Minibinder design against a Bauldia litoralis MarR family regulator

The target was a DNA-binding transcriptional regulator of the MarR family from Bauldia litoralis.

Target sequence: MQRRNASLHLLLHTAHLVEEALRDDFAAIGIQPRQARVLDTLERLGSVTQAEMARAHSVTAASMSTMIDRLADAGLVERRQHPQRRRDHIVSLTARGRDLLGAVDQVWQRCDERIESLIGKRQAKEYFATTRALRDGLGGEAPHRRAAKTAG

Starting binder: MSSRVKKLIKYMRKLLKKLKKGPDTKAQLKDLQSRVRIVMAAFKFLMKFDEVSPEEKEELRKLMKEVQKEMKKVAEEFKKKFKKEEGEE

In silico complex, binder last:
């Protein structure tokens, strides 16, 4: 008997295909898609701990630490030891990292334009809005949403 | 830094091939324009840094100039194609 084919599989496969389609664009600007998402998070949040970043991106602390090491080595981020939690670090963008976000924005814009060309502007707008609502409902990274959570 | 320059050069050369071939549709034209925007942003980023050698910067400058020249040609040729089709009526 065949196993049920869940709609989640389509979502995950689409996400993979989108990232594959952007591979050359990100290579041209010298970073990986996962790294670009980390830089986007820092732009929205400013200074973020590595523990918070790992949670926001649903990766292990070790995986996030390795990624931050590489970004720091490239001069895109800087980190300092957390004043109270010695094993945690606070991460922020450098001027160079902020400058690279201009190129990252162009890659994201091209991605949006490609989606619009495939399904039309109206359906793309609905897709983006629906996908954002799903991410927010799952507790994804949203600066204003994160601030509202901590205010309670 | 040299790895970032090599990757951008590779992308620029691929883009130049596409520009010289030219677009067949408005969607293809728009895609070329978006790629040129990415290249321009990456170029501006790399030109700010001393880690990129003067020789690397000169090669990037030369390629960027060529990309901009070819994009202008493509846009002009596509505009003429659209106007010619209107004039046949």
């Amino acid at each position: 008997m065949q196993r049920r084919n869940a709609s989640l599989h389509l979502l995950l496969h689409t996400a993979h295909l989108v990232e594959e389609a952007l591979r050359d664009d990100f290579a041209a600007i010298g970073i990986q898609p996962r790294q670009a998402r980390v830089l986007d998070t820092l732009e929205r949040l400013g200074s973020v701990t590595q523990a918070e970043m790992a949670r926001a991106h649903s990766v292990t602390a070790a995986s996030m630490s390795t990624m931050i090491d590489r970004l720091a080595d490239a001069g895109l981020v800087e980190r300092r030891q957390h004043p109270q939690r010695r094993r945690d670090h606070i991460v922020s963008l450098t001027a160079r990292g902020r400058d690279l976000l201009g190129a990252v924005d162009q890659v994201w814009q091209r991605c949006d334009e490609r989606i619009e060309s495939l399904i039309g502007k109206r359906q793309a707008k609905e897709y983006f809005a629906t996908t954002r609502a799903l991410r927010d409902g799952l507790g994804g990274e949203a600066p204003h949403r994160r601030a509202a959570k901590t205010a309670g | 830094m040299s790895s970032r320059v090599k990757k951008l050069i590779k992308y620029m050369r691929k883009l130049l091939k596409k520009l010289k071939k030219g677009p067949d549709t408005k969607a293809q034209l728009k895609d070329l324009q978006s790629r040129v925007r990415i290249v321009m942003a990456a170029f501006k980023f790399l030109m700010k840094f001393d880690e990129v050698s003067p020789e690397e910067k000169e090669e990037l400058r030369k390629l960027m100039k060529e990309v901009q020249k070819e994009m202008k040609k493509v846009a002009e040729e596509f505009k003429k194609k659209f106007k010619k089709e209107e004039g046949e009526e």

All structures and binding effects here were computed rather than measured, and could be mistaken.

The first candidate was I38->T + F49->Y. The binder's I38 lay against target D25, Q106, V107 and R110, and its F49 against target R96. The variant was expected to bind much more weakly than the parent (the best design so far, here the starting binder). T38 only grazed the target, Y49 gained a hydrogen bond to target D99, and binder Y11 lost its bond to target D25. The smaller, polar threonine probably filled its site poorly, though the two mutations were not separated here.

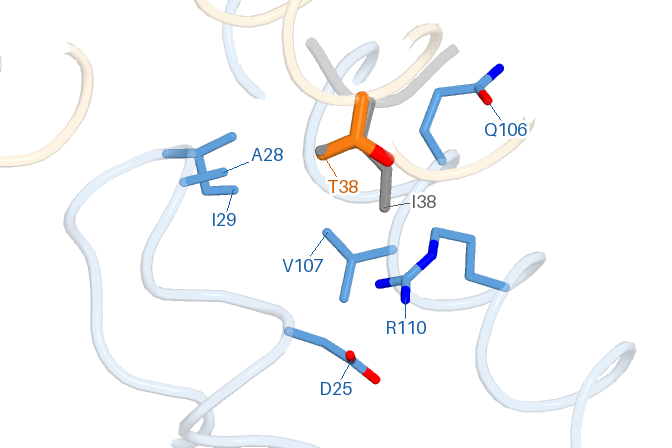
I38->T near target D25, Q106, V107 and R110, with the old side chain gray, the new one orange and target residues blue. Throughout, dashed lines are the polar contacts of just the one model drawn; the description keeps to bonds found in a majority of the models.

R4->M replaced a first-helix arginine that touched target G30 and hydrogen-bonded to its backbone. With this mutation, the target was predicted to find the binder an essentially unchanged partner. M4 settled against target L100, and binder L8 against target A28. The new nonpolar contacts may have offset the lost hydrogen bond.

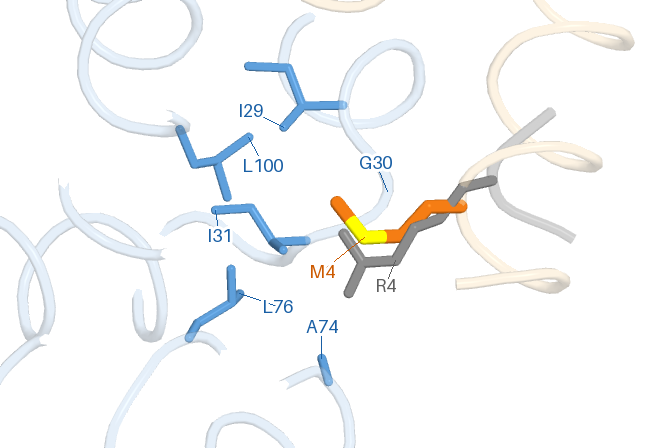
R4->M with target I29, G30 and L100.

In L8->V + Y11->G, binder L8 had only brushed target A28, while Y11 covered target D24, D25 and A28 and hydrogen-bonded to D25. The predicted binding call was greatly weakened relative to the parent. V8 reached target I29, but G11 made no lasting contact, and the salt bridge from binder K14 to target D24 disappeared. Trading a broad aromatic ring for helix-destabilizing glycine was the likelier cause, although it was not tested alone.

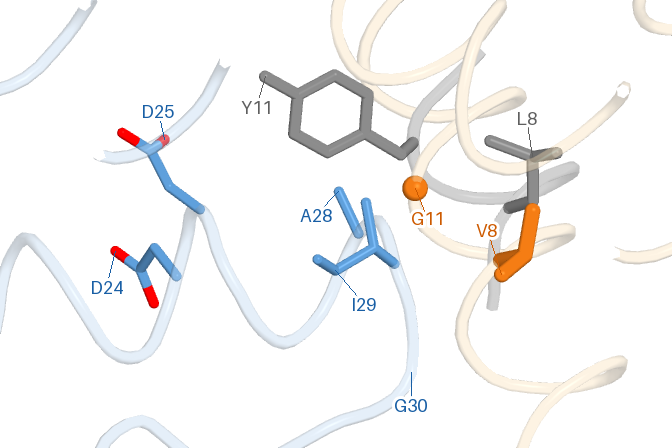
Y11->G + L8->V with target D24, D25, A28 and I29.

L8->Q changed only that leucine at the edge of target A28. One would have expected this variant to bind more weakly than the parent. Q8 still just brushed A28, and binder Y11 lost its bond to target D25. That bond had also gone with R4->M at no net cost, so the contacts did not clearly explain the result.

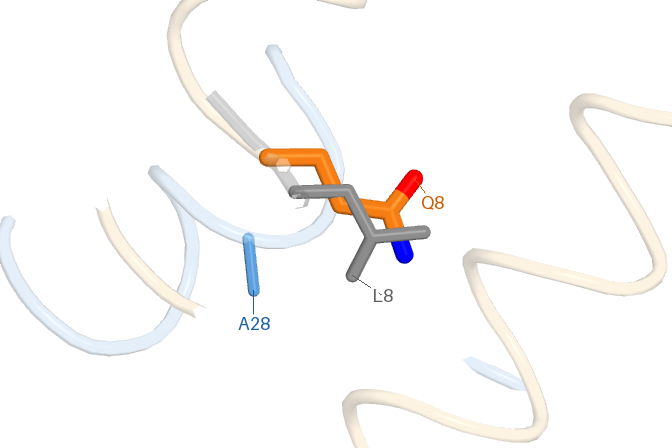
L8->Q beside target A28.

E51->T replaced a binder loop glutamate that formed a salt bridge with target R96. The prediction was that the target would find this a looser partner. T51 had no persistent contact with the target, and leaving R96 without an acidic partner was the probable cost.

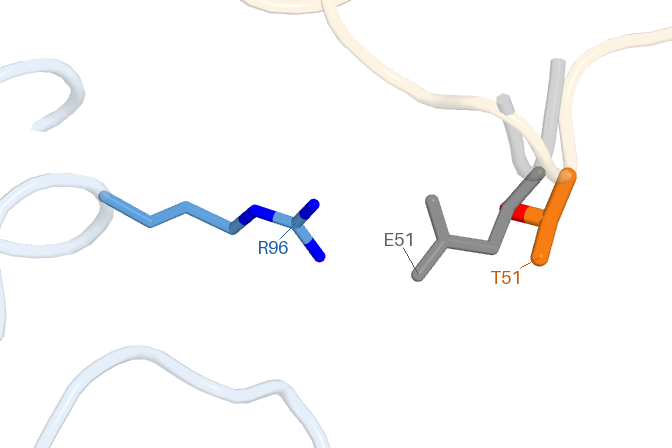
E51->T beside target R96.

F49->E put an acid in place of the binder ring resting on target R96. The computed binding call was about unchanged from the parent. E49 stayed against R96 and formed a salt bridge with it, while binder E51 lost its own. One acid appeared simply to have replaced the other.

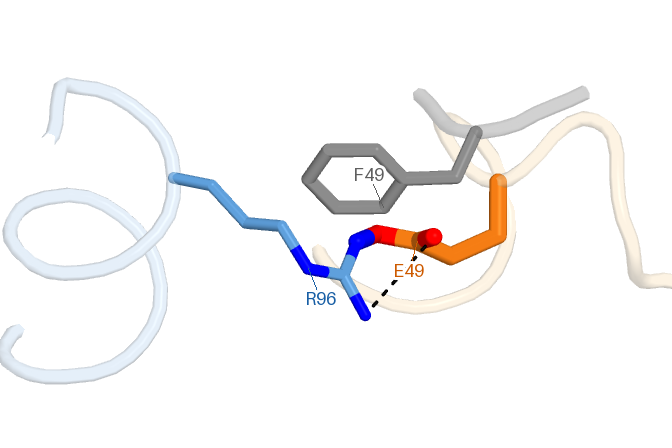
F49->E beside target R96.

S34->A + L46->A altered the binder's second helix, where S34 touched and hydrogen-bonded to target R110 and L46 had no regular target contact. The variant was expected to bind about as tightly as the parent. A34 still touched R110 and A46 stayed out of the interface, suggesting that the serine's hydrogen bond mattered little.

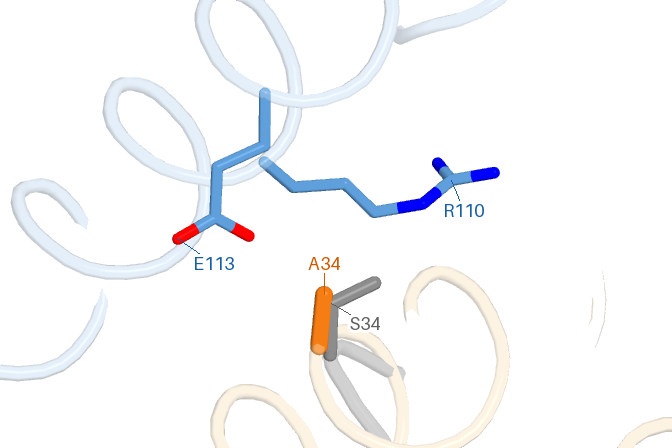
S34->A with target R110 and E113.

E51->R reversed the charge of the binder residue paired with target R96. The target was predicted to find this much the same partner as the parent. R51 hydrogen-bonded to the backbone of target D73, and binder D50 took over the salt bridge to R96. As with F49->E, it seemed to matter more that R96 had an acid than which position supplied it.

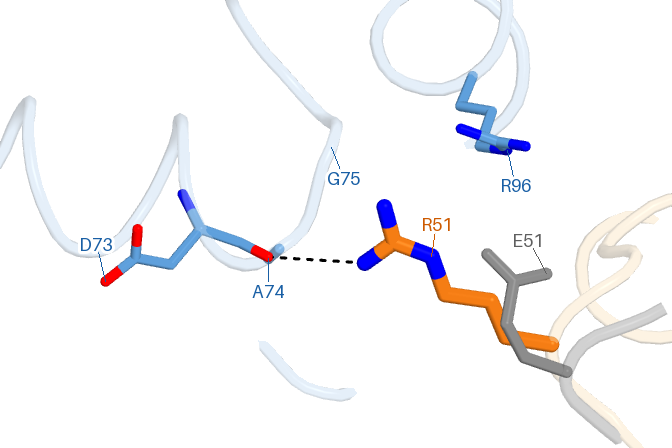
E51->R with target D73 and R96.

K14->R exchanged the binder lysine that formed a salt bridge with target D24. The predicted call was no real change in binding. R14 made the same bridge, so either long, positive side chain apparently served.

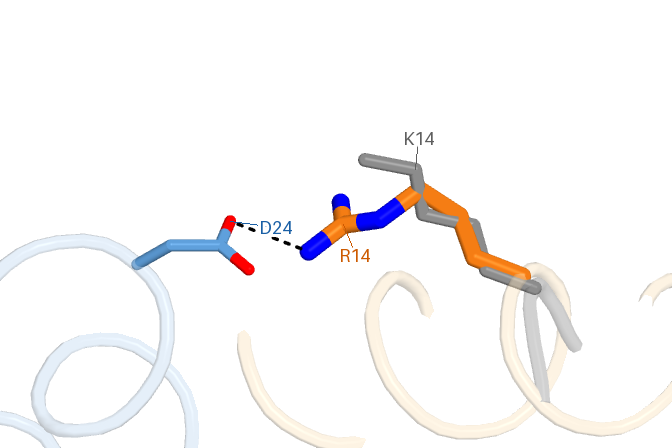
K14->R beside target D24.

The next candidate was K7->N + R35->M. Binder K7 touched target A27, and binder R35 lay against target R110, a like charge. One would have expected tighter binding than the parent's, and this candidate became the new parent. N7 and M35 kept those contacts, while binder S34 moved its hydrogen bond from target R110 to E113. Methionine plausibly preserved the packing without the repulsion, but neither mutation was tried alone.

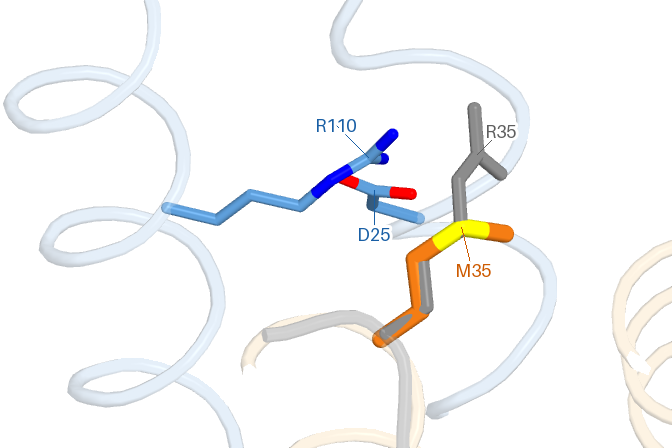
R35->M with target D25 and R110.

N7->F + E51->Q changed the binder asparagine on target A27 and the glutamate bridging to target R96. In the model, the target found this a looser partner than the new parent. F7 still touched A27, but Q51 made no sustained contact, and no other acid stepped in. This resembled E51->T and pointed to the lost salt bridge, though F7 could have contributed.

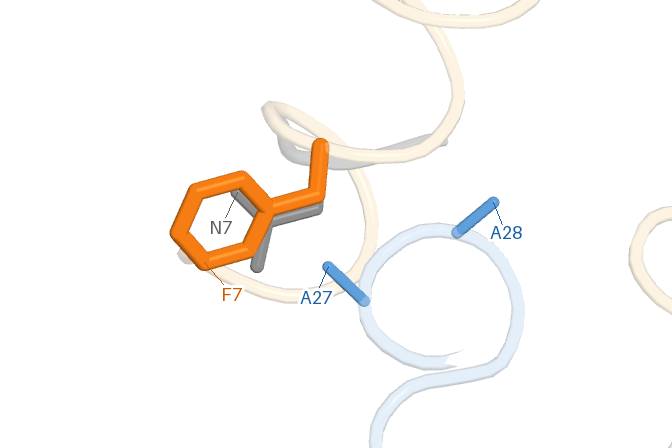
N7->F with target A27 and A28.

D50->E lengthened a binder loop residue with no consistent target contact in the parent. The computed call was binding about equal to the parent's. E50 also stayed clear of the target, as might be expected of a conservative change outside the interface.

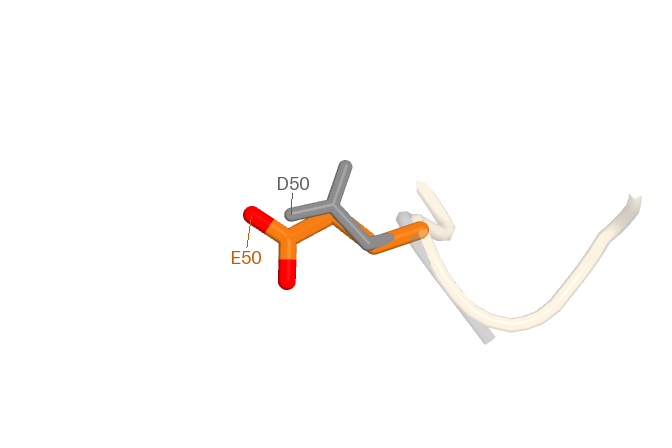
D50->E, with no target residue close enough to draw.

D31->N neutralized the binder aspartate that formed a salt bridge with target R110 and touched target R114. The variant was expected to bind far more weakly than the parent. It could not be placed reliably on the target, so its contacts were unknown. Because asparagine is nearly the same size as aspartate, the negative charge beside these arginines was probably what mattered.

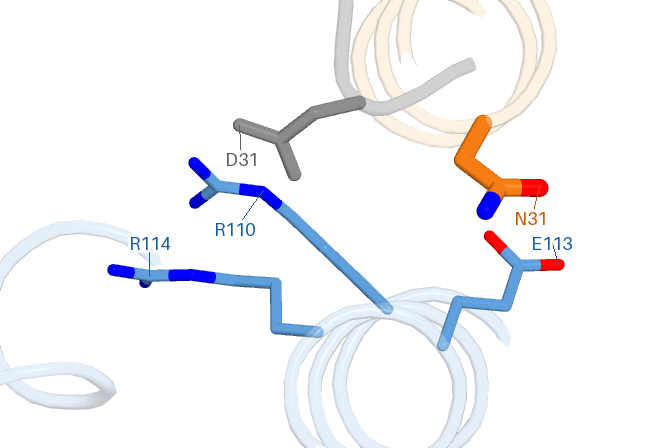
D31->N laid onto the parent's pose, with target R110, E113 and R114.

D31->E + A41->E lengthened that same acid and replaced the small binder residue facing target A103. The target was predicted to find this a looser partner. E31 kept the bridge to target R110 but no longer touched R114, and E41 lay against target G102, A103 and Q106. A large, charged residue may have suited that close, uncharged patch poorly, or the longer acid at 31 may have fitted less well.

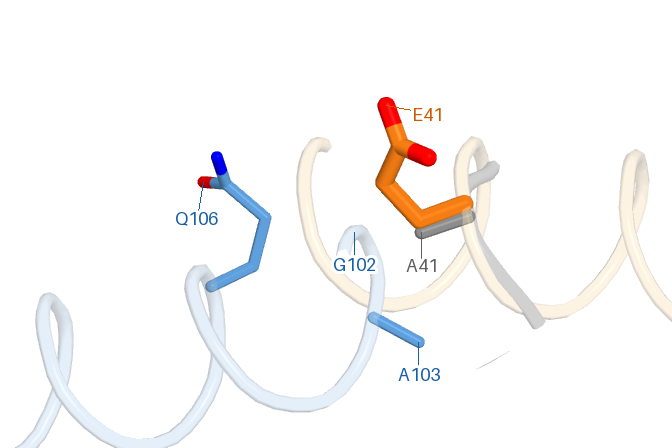
A41->E with target G102, A103 and Q106.

Y11->R + D31->R replaced both the binder tyrosine over target D24, D25 and A28 and the aspartate at target R110 and R114. The predicted call was binding greatly weakened relative to the parent. No trustworthy arrangement of the complex emerged. A positive charge facing two arginines was a likely cause, in line with D31->N, but the share due to Y11->R was unknown.

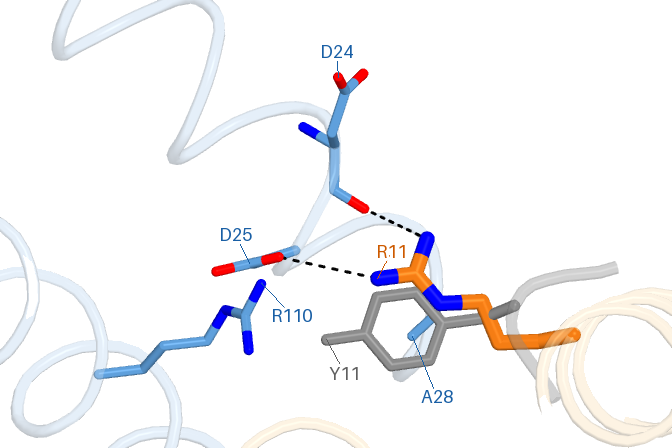
Y11->R with target D24, D25, A28 and R110.

F49->Y, now on its own, added a hydroxyl to the binder ring resting on target R96. One would have expected this variant to bind more tightly than the parent, and it was carried forward. Y49 lay against target R96 and D99 and hydrogen-bonded to both D99 and the backbone of R96. The hydroxyl apparently added polar bonds without sacrificing the ring's packing. This also pointed to I38->T as the trouble in the first candidate, although the parents differed.

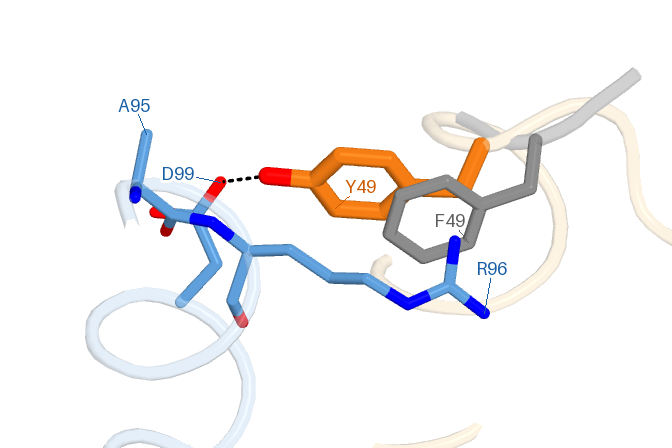
F49->Y with target A95, R96 and D99.

The best design overall carried K7->N + R35->M + F49->Y. It was predicted to bind better than the starting binder, with a confidently modelled interface.

Final binder: MSSRVKNLIKYMRKLLKKLKKGPDTKAQLKDLQSMVRIVMAAFKFLMKYDEVSPEEKEELRKLMKEVQKEMKKVAEEFKKKFKKEEGEE

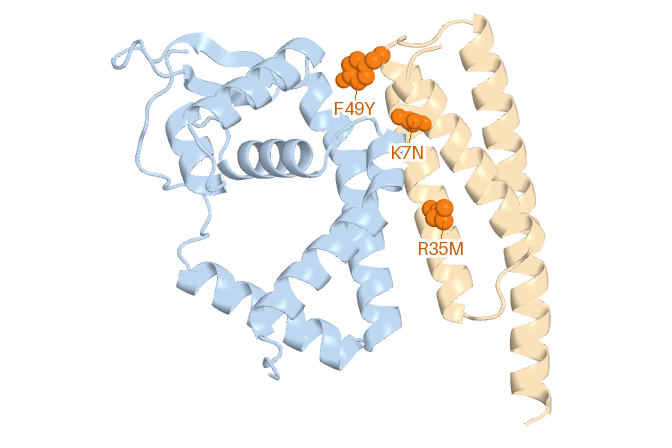
The final complex, with the target pale blue, the binder pale orange and side chains that differ from the start as orange spheres.

Overall, the predictions favored a binder that answered the target's arginines with acids. The clearest cases were binder D31 at target R110 and an acid at target R96, normally E51, although positions 49 or 50 could stand in. Tyrosine was preferred at binder position 49, where it reached target R96 and D99. Evidence from paired mutations also favored a bulky hydrophobic residue at 38 against target V107, tyrosine at 11 over target D25 and A28, uncharged methionine at 35, and perhaps a small residue at 41. Binder R37, A42, F45 and K48 contacted the target too, but were never varied.

Binder positions 4, 14, 34, 46 and 50 tolerated the substitutions tried. The changes to avoid, as modelled, were removing the negative charge at 31, leaving target R96 without an acid, putting glutamine at 8, and probably shrinking I38 or Y11 or placing a positive charge beside target R110.